User: The target is the DNA polymerase beta subunit from Thioalkalivibrio nitratireducens: MRNASTIDPHTRSALAAFEPLVRKRYGAHFAGMVLFGSRARGDHRPDSDADVAIFIDATDDPIREQMDIAEDAYQVFLDTGVLIQPWVFTGRPDAPCASPAEGLLNAVEEEGLLF

The starting antibody Fv, numbered sequentially along each chain: VH: QVQLVQSGAEVKKPGSSVKVSCKASGYSLTFHPMHWVRQAPGQGLEWIGYIFAFYGGTEYNQKFKDKATITADESTNTAYMELSSLRSEDTAVYYCARGGSSFHYWGQGTLVTVSS VL: DIQMTQSPSTLSASVGDRVTITCSASSSVRYLHWYQQKPGKAPKLLIYTTSNLASGVPARFSGSGSGTEFTLTISSLQPDDFATYYCHQTDGTPWTFGQGTKVEVK

Predicted complex (target, then binder):
């Protein structure tokens, strides 16, 4: 998984605004964040979403976690103009647990940028 | 710009069913939950449930579990709610709404009137 | 189910008044939102997660509270603010609204 040094300034600004909100929400359960999709590849449009995988150590309901974290993503959109599309997974970025969204986990592994 | 446009008002007889549509534009409904909320005449708001199409998942308020069926058609970017076995107390305005946990975007509402 | 009780049910006020609406939950909630609704219109989100202003909402609106007690405040009521207000919890399923508070002209 690659480092965040190649991310454009707008995306970096949004991720910098988002990360503290995520860390506040999950505290010690937070296991990592990974940018993937077009903004990680560098082929995005100015109005593309920023796809962000969020790893937490456990949850009984990742869909509910995703709905809850979407409020923080909305706050980032209001502050930065970049809409983050959050995806919640359990496990760690280098050892994710099984998920109904396996196709996204493959994209995270192939094109993800740790930040 | 995100916009939710609902189907028009319906007048139905008791015992029948109705299917209300909510067409999304400005985003893909696949990747955002779509909620349904009802408001009986002169009454407050009640959450019915949601669909999150990407996961193929729905969740319902237990009160409406046997009354409402929420679906989505990703190819037309349209969510649906079907109400079955209609009774007069099902008369209400039905809204679709998009959001995570709070509802930042709302449809205009669909009045369903159930009368004999 | 988490019961949400608003107070008052109806409030008469004049333009320029400070208006306070309270919302009590039957058990502690982390996620509490406020909506405004005018007759014949869909609800409009005012405040999300206790105190955050939604897009385009004037700064005279504010929210506060935690646990079981939450407050929506309008610092100086304007003609556009005569409406019904609903609180909404999204911490426990089913998600529930308060019964509403109608703010009407004195």
């Amino acid at each position: 998984m690659r480092n965040a040094s190649t991310i454009d300034p707008h995306t970096r600004s949004a991720l910098a605004a988002f990360e503290p909100l995520v860390r506040k929400r999950y505290g010690a359960h937070f296991a990592g964040m990974v940018l993937f999709g077009s903004r990680a590849r560098g082929d995005h449009r100015p109005d593309s979403d920023a796809d962000v995988a969020i790893f937490i150590d456990a949850t009984d309901d990742p869909i509910r976690e995703q709905m809850d974290i979407a409020e923080d993503a909305y706050q980032v959109f209001l502050d930065t103009g970049v809409l983050i599309q959050p995806w919640v997974f359990t496990g760690r970025p280098d050892a994710p647990c099984a998920s109904p969204a396996e196709g996204l986990l493959n994209a995270v592994e192939e094109e993800g940028l740790l930040f | 710009q995100v916009q939710l446009v609902q189907s028009g008002a319906e007048v139905k007889k008791p015992g029948s069913s109705v299917k209300v549509s909510c067409k999304a534009s400005g985003y893909s409904l696949t990747f955002h939950p779509m909620h349904w909320v009802r408001q009986a005449p002169g009454q407050g708001l009640e959450w019915i449930g949601y669909i999150f199409a990407f996961y193929g998942g729905t969740e319902y308020n237990q009160k409406f579990k046997d009354k409402a069926t929420i679906t989505a058609d990703e190819s037309t970017n349209t969510a649906y709610m079907e109400l079955s076995s209609l009774r007069s107390e099902d008369t209400a305005v039905y809204y679709c709404a998009r959001g995570g946990s709070s509802f930042h975007y709302w449809g205009q509402g669909t009045l369903v009137t159930v009368s004999s | 189910d988490i019961q949400m009780t608003q107070s008052p049910s109806t409030l008469s006020a004049s333009v320029g008044d400070r208006v306070t609406i309270t919302c009590s939950a039957s058990s502690s909630v982390r996620y509490l939102h406020w909506y405004q609704q005018k007759p014949g219109k869909a609800p409009k989100l005012l405040i999300y997660t206790t105190s955050n202003l939604a897009s385009g909402v004037p700064a005279r609106f504010s929210g506060s509270g935690s646990g079981t007690e939450f407050t929506l405040t309008i610092s100086s009521l304007q003609p556009d603010d005569f409406a019904t207000y609903y609180c909404h919890q999204t911490d426990g399923t089913p998600w529930t609204f308060g019964q509403g508070t109608k703010v009407e002209v004195k």

All structures and binding outcomes here come from computation, not measurement.

Is heavy F52M with light T93I predicted to strengthen or weaken the complex?

Expert: Weaken it greatly. Heavy F52 in CDR-H2 rests against target I63 and Q66, while light T93 only grazes target R64. The mutant cannot be placed reliably, but flexible methionine may replace the ring poorly. The starting design remains the running best.

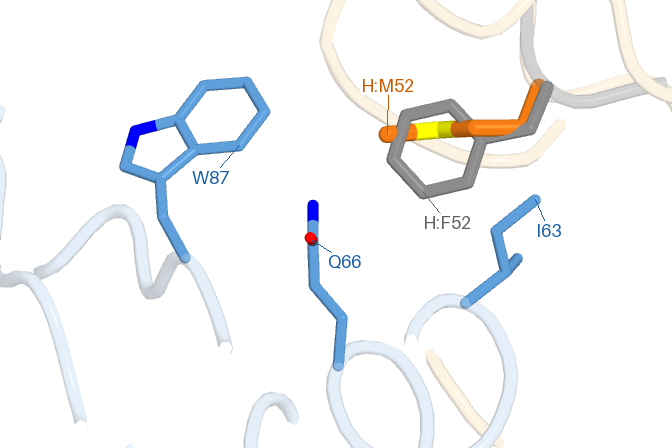
Heavy F52M near target I63, Q66 and W87, with the old side chain gray, the new orange and the target blue. Throughout, dashed lines are the polar contacts of just the one model drawn; the text follows the consensus of the predictions, so the two can differ.

User: With heavy F52T/H104Y, would the modelled hold be firmer?

Expert: No, far looser. The F52 ring goes again, along with H104, which hydrogen-bonds to target E71 and lies against Y74. No dependable pose emerges to separate their effects.

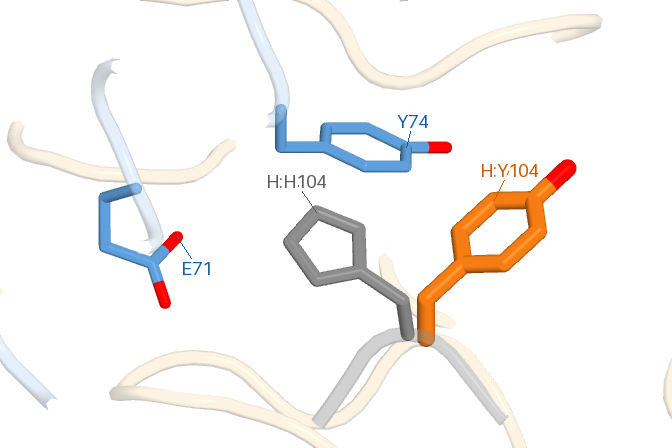
Heavy H104Y, overlaid on the earlier pose, beside target E71 and Y74.

User: Does light T49R/T90L weaken or strengthen the predicted grip?

Expert: Weakens it. R49 forms a salt bridge with target D72 but approaches the positive target R25, possibly offsetting that gain. L90 loses threonine's backbone hydrogen bond to target R64.

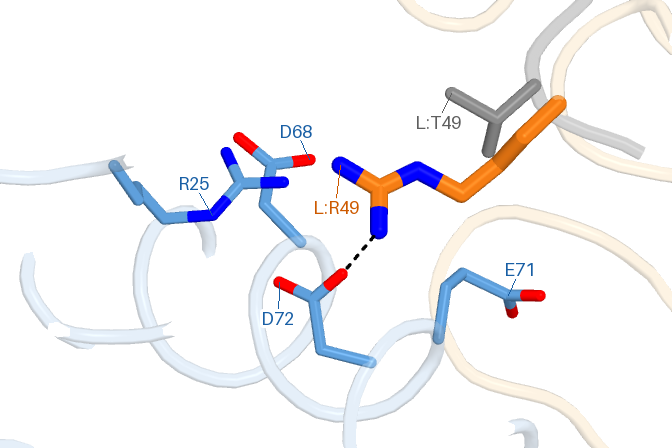
Light T49R among target R25, D68, E71 and D72.

User: Is heavy F52P/F54Y expected to enhance or reduce affinity?

Expert: To reduce it sharply, leaving no trustworthy pose. Proline removes the F52 ring and may distort the loop. Tyrosine adds a hydroxyl where F54 meets a nonpolar patch: target W87, A101 and L104.

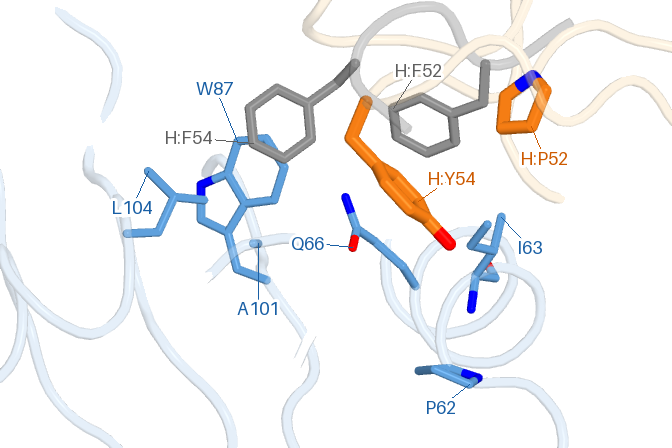
Heavy F52P/F54Y, overlaid on the earlier pose, near target I63, Q66, W87 and L104.

User: Say whether heavy F31H/S101L raises predicted binding.

Expert: It does, and this becomes the running best. H31 keeps the backbone hydrogen bond to target Q85 and the contact with W87. In CDR-H3, L101 trades serine's hydrogen bonds for packing against target R64, M67, D68 and E71. Burying that helical surface plausibly helps, though neither mutation is tested alone.

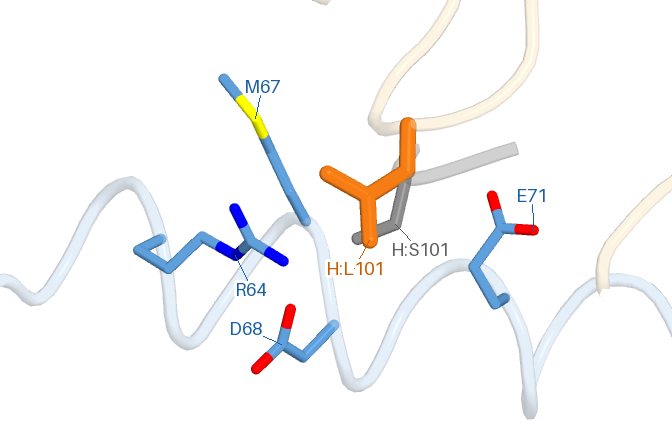
Heavy S101L against target R64, M67, D68 and E71.

User: Does heavy G100I with light T49N favor or disfavor binding in the model?

Expert: It strongly disfavors it, and the pose becomes uncertain. Heavy G100 skims target M67, where branched isoleucine may not fit. Light T49 now hydrogen-bonds to target E71, which asparagine might disrupt.

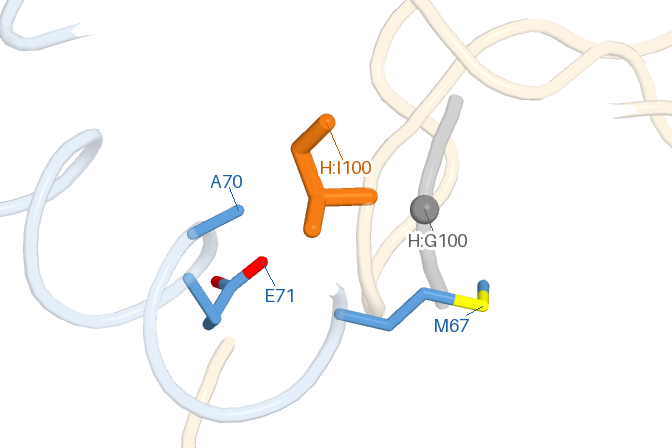
Heavy G100I near target M67, A70 and E71.

User: Does heavy T58E with light Y31R strengthen or weaken the predicted complex?

Expert: Neither, so it is not kept. Light R31 replaces packing on target D68 with a salt bridge and hydrogen bond, but repulsion from target R25 may cancel the benefit. Heavy 58 makes no lasting contact either way.

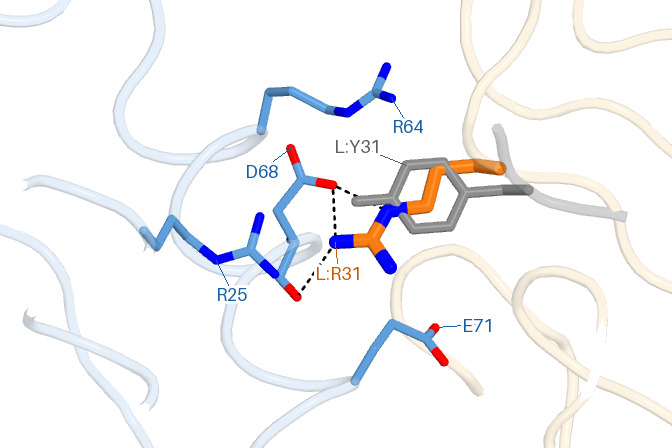
Light Y31R near target R25 and D68.

User: Would heavy H32N/P33I give a firmer predicted hold?

Expert: No, a looser one. N32 still hydrogen-bonds to target Q85, and I33 still touches target M67, so the contacts don't explain it. Proline's rigidity may matter to CDR-H1.

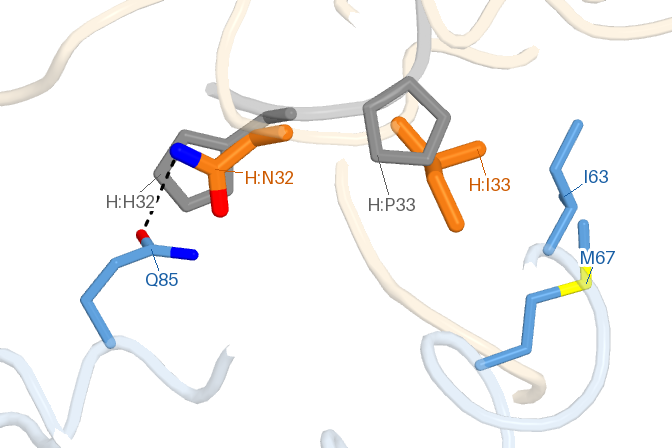
Heavy H32N/P33I near target M67 and Q85.

User: What does heavy L29F with light N52K do to the modelled grip?

Expert: Strengthens it, giving a new running best. Light N52 hardly reaches target Q75, whereas the longer lysine hydrogen-bonds to it. Heavy 29 has no stable target contact before or after, but could contribute by shaping its loop.

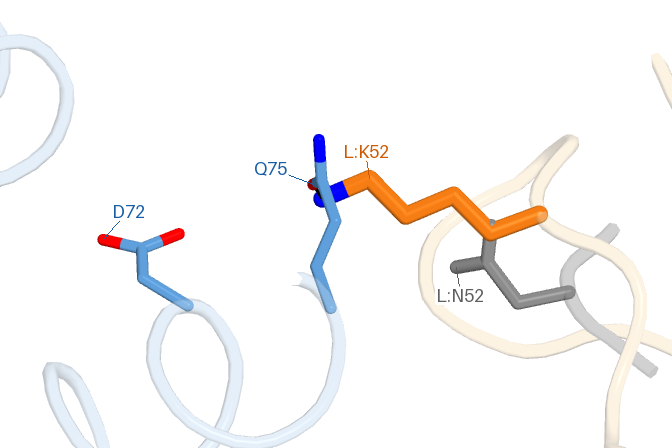
Light N52K beside target D72 and Q75.

User: Is heavy Y55F/G100D expected to enhance or reduce affinity?

Expert: Neither, and the running best stands. F55 retains tyrosine's packing on target I63, W87, P100 and A101, suggesting the ring matters more than the hydroxyl. D100 gains contact with target M67 and A70 but sits near the like-charged E71.

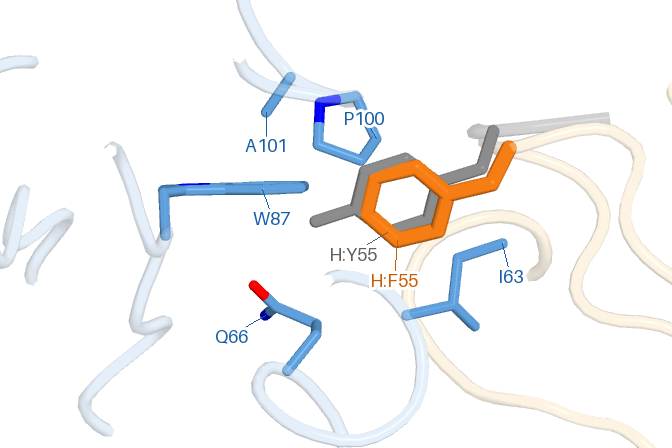
Heavy Y55F among target I63, Q66, W87, P100 and A101.

User: Say whether heavy A53P with light A54G raises computed binding.

Expert: It does, and both are carried forward. Neither position steadily touches the target, so the effect is presumably indirect, perhaps through proline stiffening CDR-H2. Heavy Y55 regains a hydrogen bond to target Q66 and heavy Y105 forms one to target Y74, which light Y48 leaves.

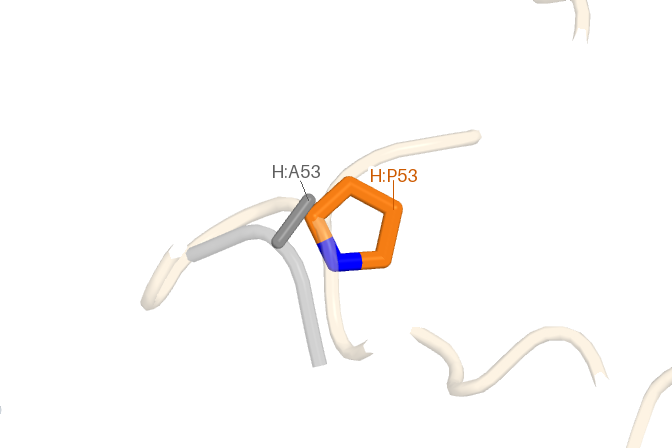
Heavy A53P, with no target residue close enough to draw.

User: Does heavy H31L with light K52N favor or disfavor predicted binding?

Expert: It disfavors it heavily. Heavy L31 still packs on target Q85 and W87, but both it and heavy H32 lose their hydrogen bonds to Q85, a possible cause. Light 52, back to asparagine, no longer brushes target D72.

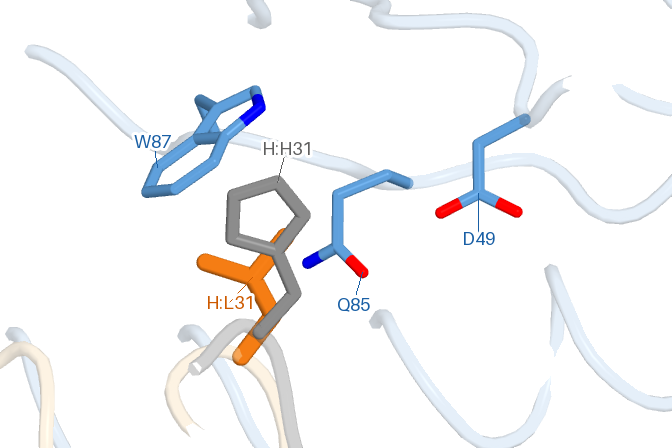
Heavy H31L near target D49, Q85 and W87.

User: Does heavy G100D with light Y48W strengthen or weaken the modelled complex?

Expert: Neither, so it is dropped. At framework position light 48, tryptophan spreads over target E71, Y74, Q75 and L78 but gives up tyrosine's hydrogen bond to Q75. Heavy D100 again adds packing while nearing E71's negative charge. Gains and losses appear to balance.

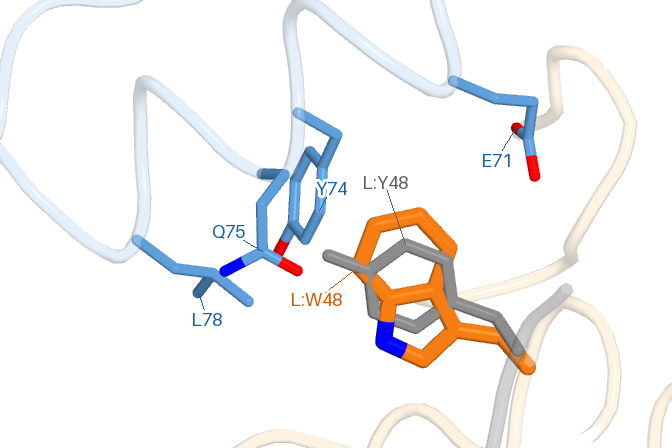
Light Y48W against target E71, Y74, Q75 and L78.

User: With heavy P33G/F54V, is a firmer hold predicted?

Expert: No, a weaker one. Glycine gives up proline's contact with target M67, and valine keeps target W87 and L104 but misses A101. Both smaller residues probably cover this nonpolar surface less well.

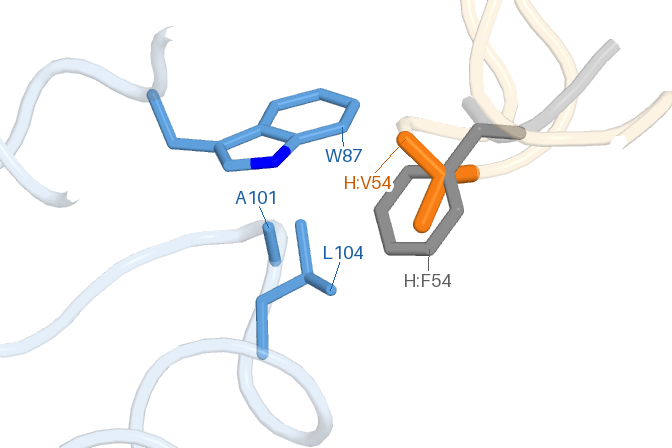
Heavy F54V near target W87, A101 and L104.

User: Does heavy H31S/P33T weaken or strengthen the computed grip?

Expert: Weakens it, although S31 keeps target Q85 and W87, and T33 keeps M67. Farther off, light D91 loses a salt bridge to target R64 and heavy Y55 leaves target A101, hinting at a shifted fit.

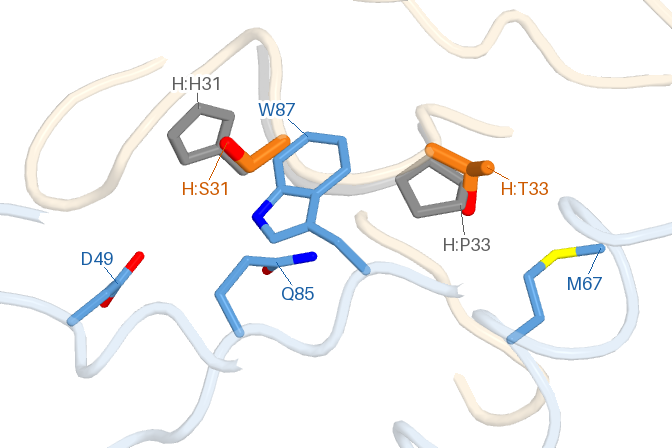
Heavy H31S/P33T near target M67, Q85 and W87.

User: Is light R30H/Y48D expected to enhance or reduce affinity?

Expert: To reduce it severely. H30 forfeits arginine's salt bridge to target D68. D48 loses tyrosine's contacts with target Q75 and L78 and puts a negative charge near E71. Both changes seem ill suited to this acidic stretch.

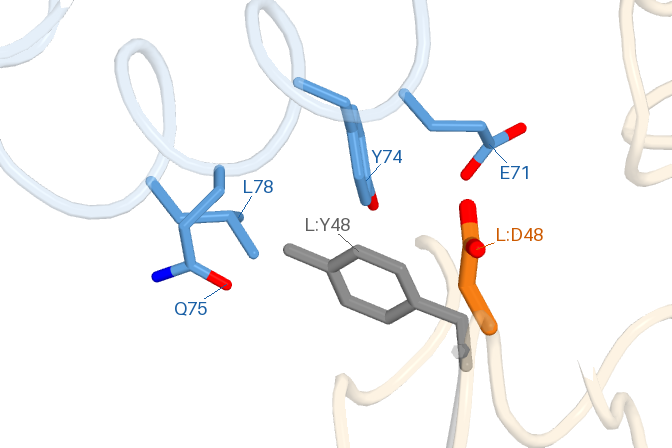
Light Y48D near target E71, Y74, Q75 and L78.

User: Say whether heavy Y50F/F52L raises predicted binding.

Expert: It doesn't; it lowers it greatly. F50 keeps target M67 and adds I63, while L52 keeps I63 and adds Q66, so local contacts don't explain the drop. Elsewhere, heavy F54 leaves target L104 and light Y31 leaves target D68, suggesting the antibody sits differently.

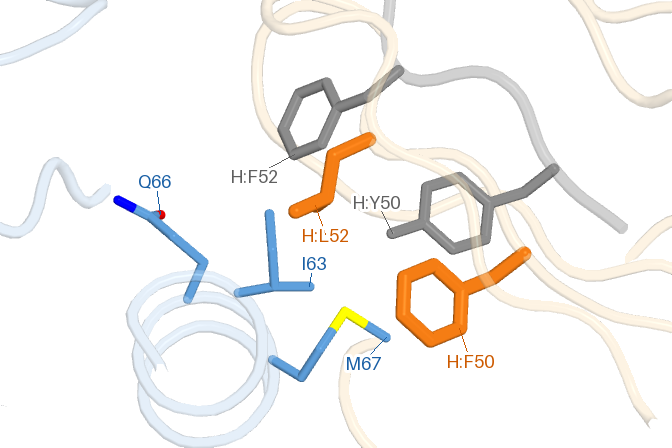
Heavy Y50F/F52L beside target I63, Q66 and M67.

User: Does heavy P33W/Y55N favor or disfavor modelled binding?

Expert: It disfavors it. W33 keeps target M67 and adds Q66, but N55 merely grazes target P100, where tyrosine also covered I63, Q66, W87 and A101. That lost ring is a plausible cause.

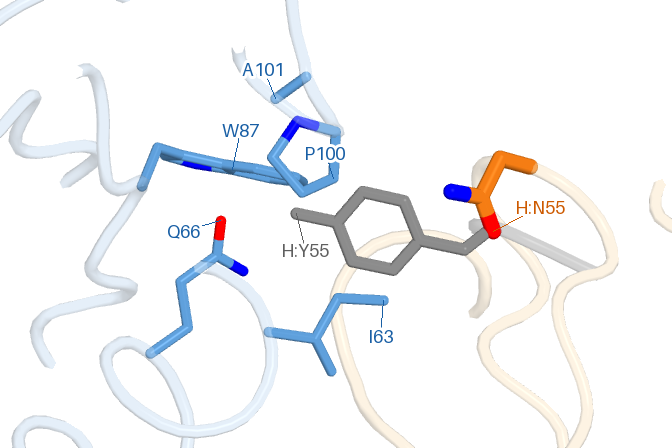
Heavy Y55N near target I63, Q66, W87, P100 and A101.

User: Which design is best overall, and what does this target want?

Expert: The best carries heavy L29F/F31H/A53P/S101L and light N52K/A54G. It has a confidently modelled interface and is predicted to bind far better than the start: VH: QVQLVQSGAEVKKPGSSVKVSCKASGYSFTHHPMHWVRQAPGQGLEWIGYIFPFYGGTEYNQKFKDKATITADESTNTAYMELSSLRSEDTAVYYCARGGLSFHYWGQGTLVTVSS VL: DIQMTQSPSTLSASVGDRVTITCSASSSVRYLHWYQQKPGKAPKLLIYTTSKLGSGVPARFSGSGSGTEFTLTISSLQPDDFATYYCHQTDGTPWTFGQGTKVEVK

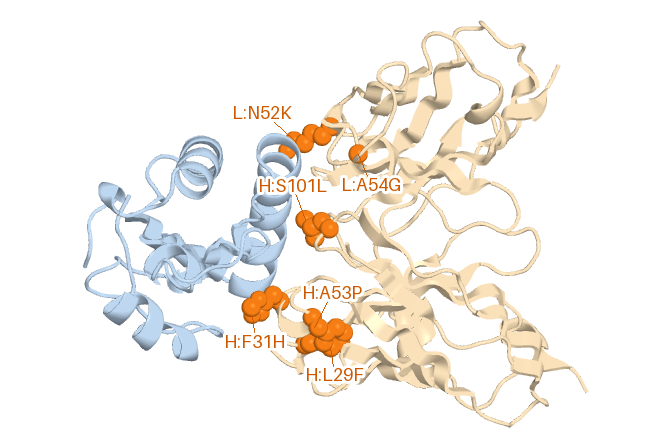
The final complex, target pale blue and binder pale orange, with changed side chains as orange spheres.

Mutations come in pairs, so individual roles are inferred. The predictions favor aromatic rings at heavy 52, 54 and 55 over target I63, W87, A101 and L104, with heavy P33, Y50 and L101 around target M67. They favor hydrogen bonds from heavy H31 and H32 to target Q85, and from heavy S102 and light T49 to target E71. Light R30 and D91 supply opposite charges to target D68 and R64, while light 48 suits an aromatic beside target Q75 and L78. Heavy P53 and light K52 both arrive in improved designs.

The predictions argue against replacing heavy F52 or P33, shrinking heavy 54 or 55, or putting isoleucine at heavy 100. New charges near like ones, whether arginine by target R25 or aspartate by target E71, bring no predicted gain, even with added contacts.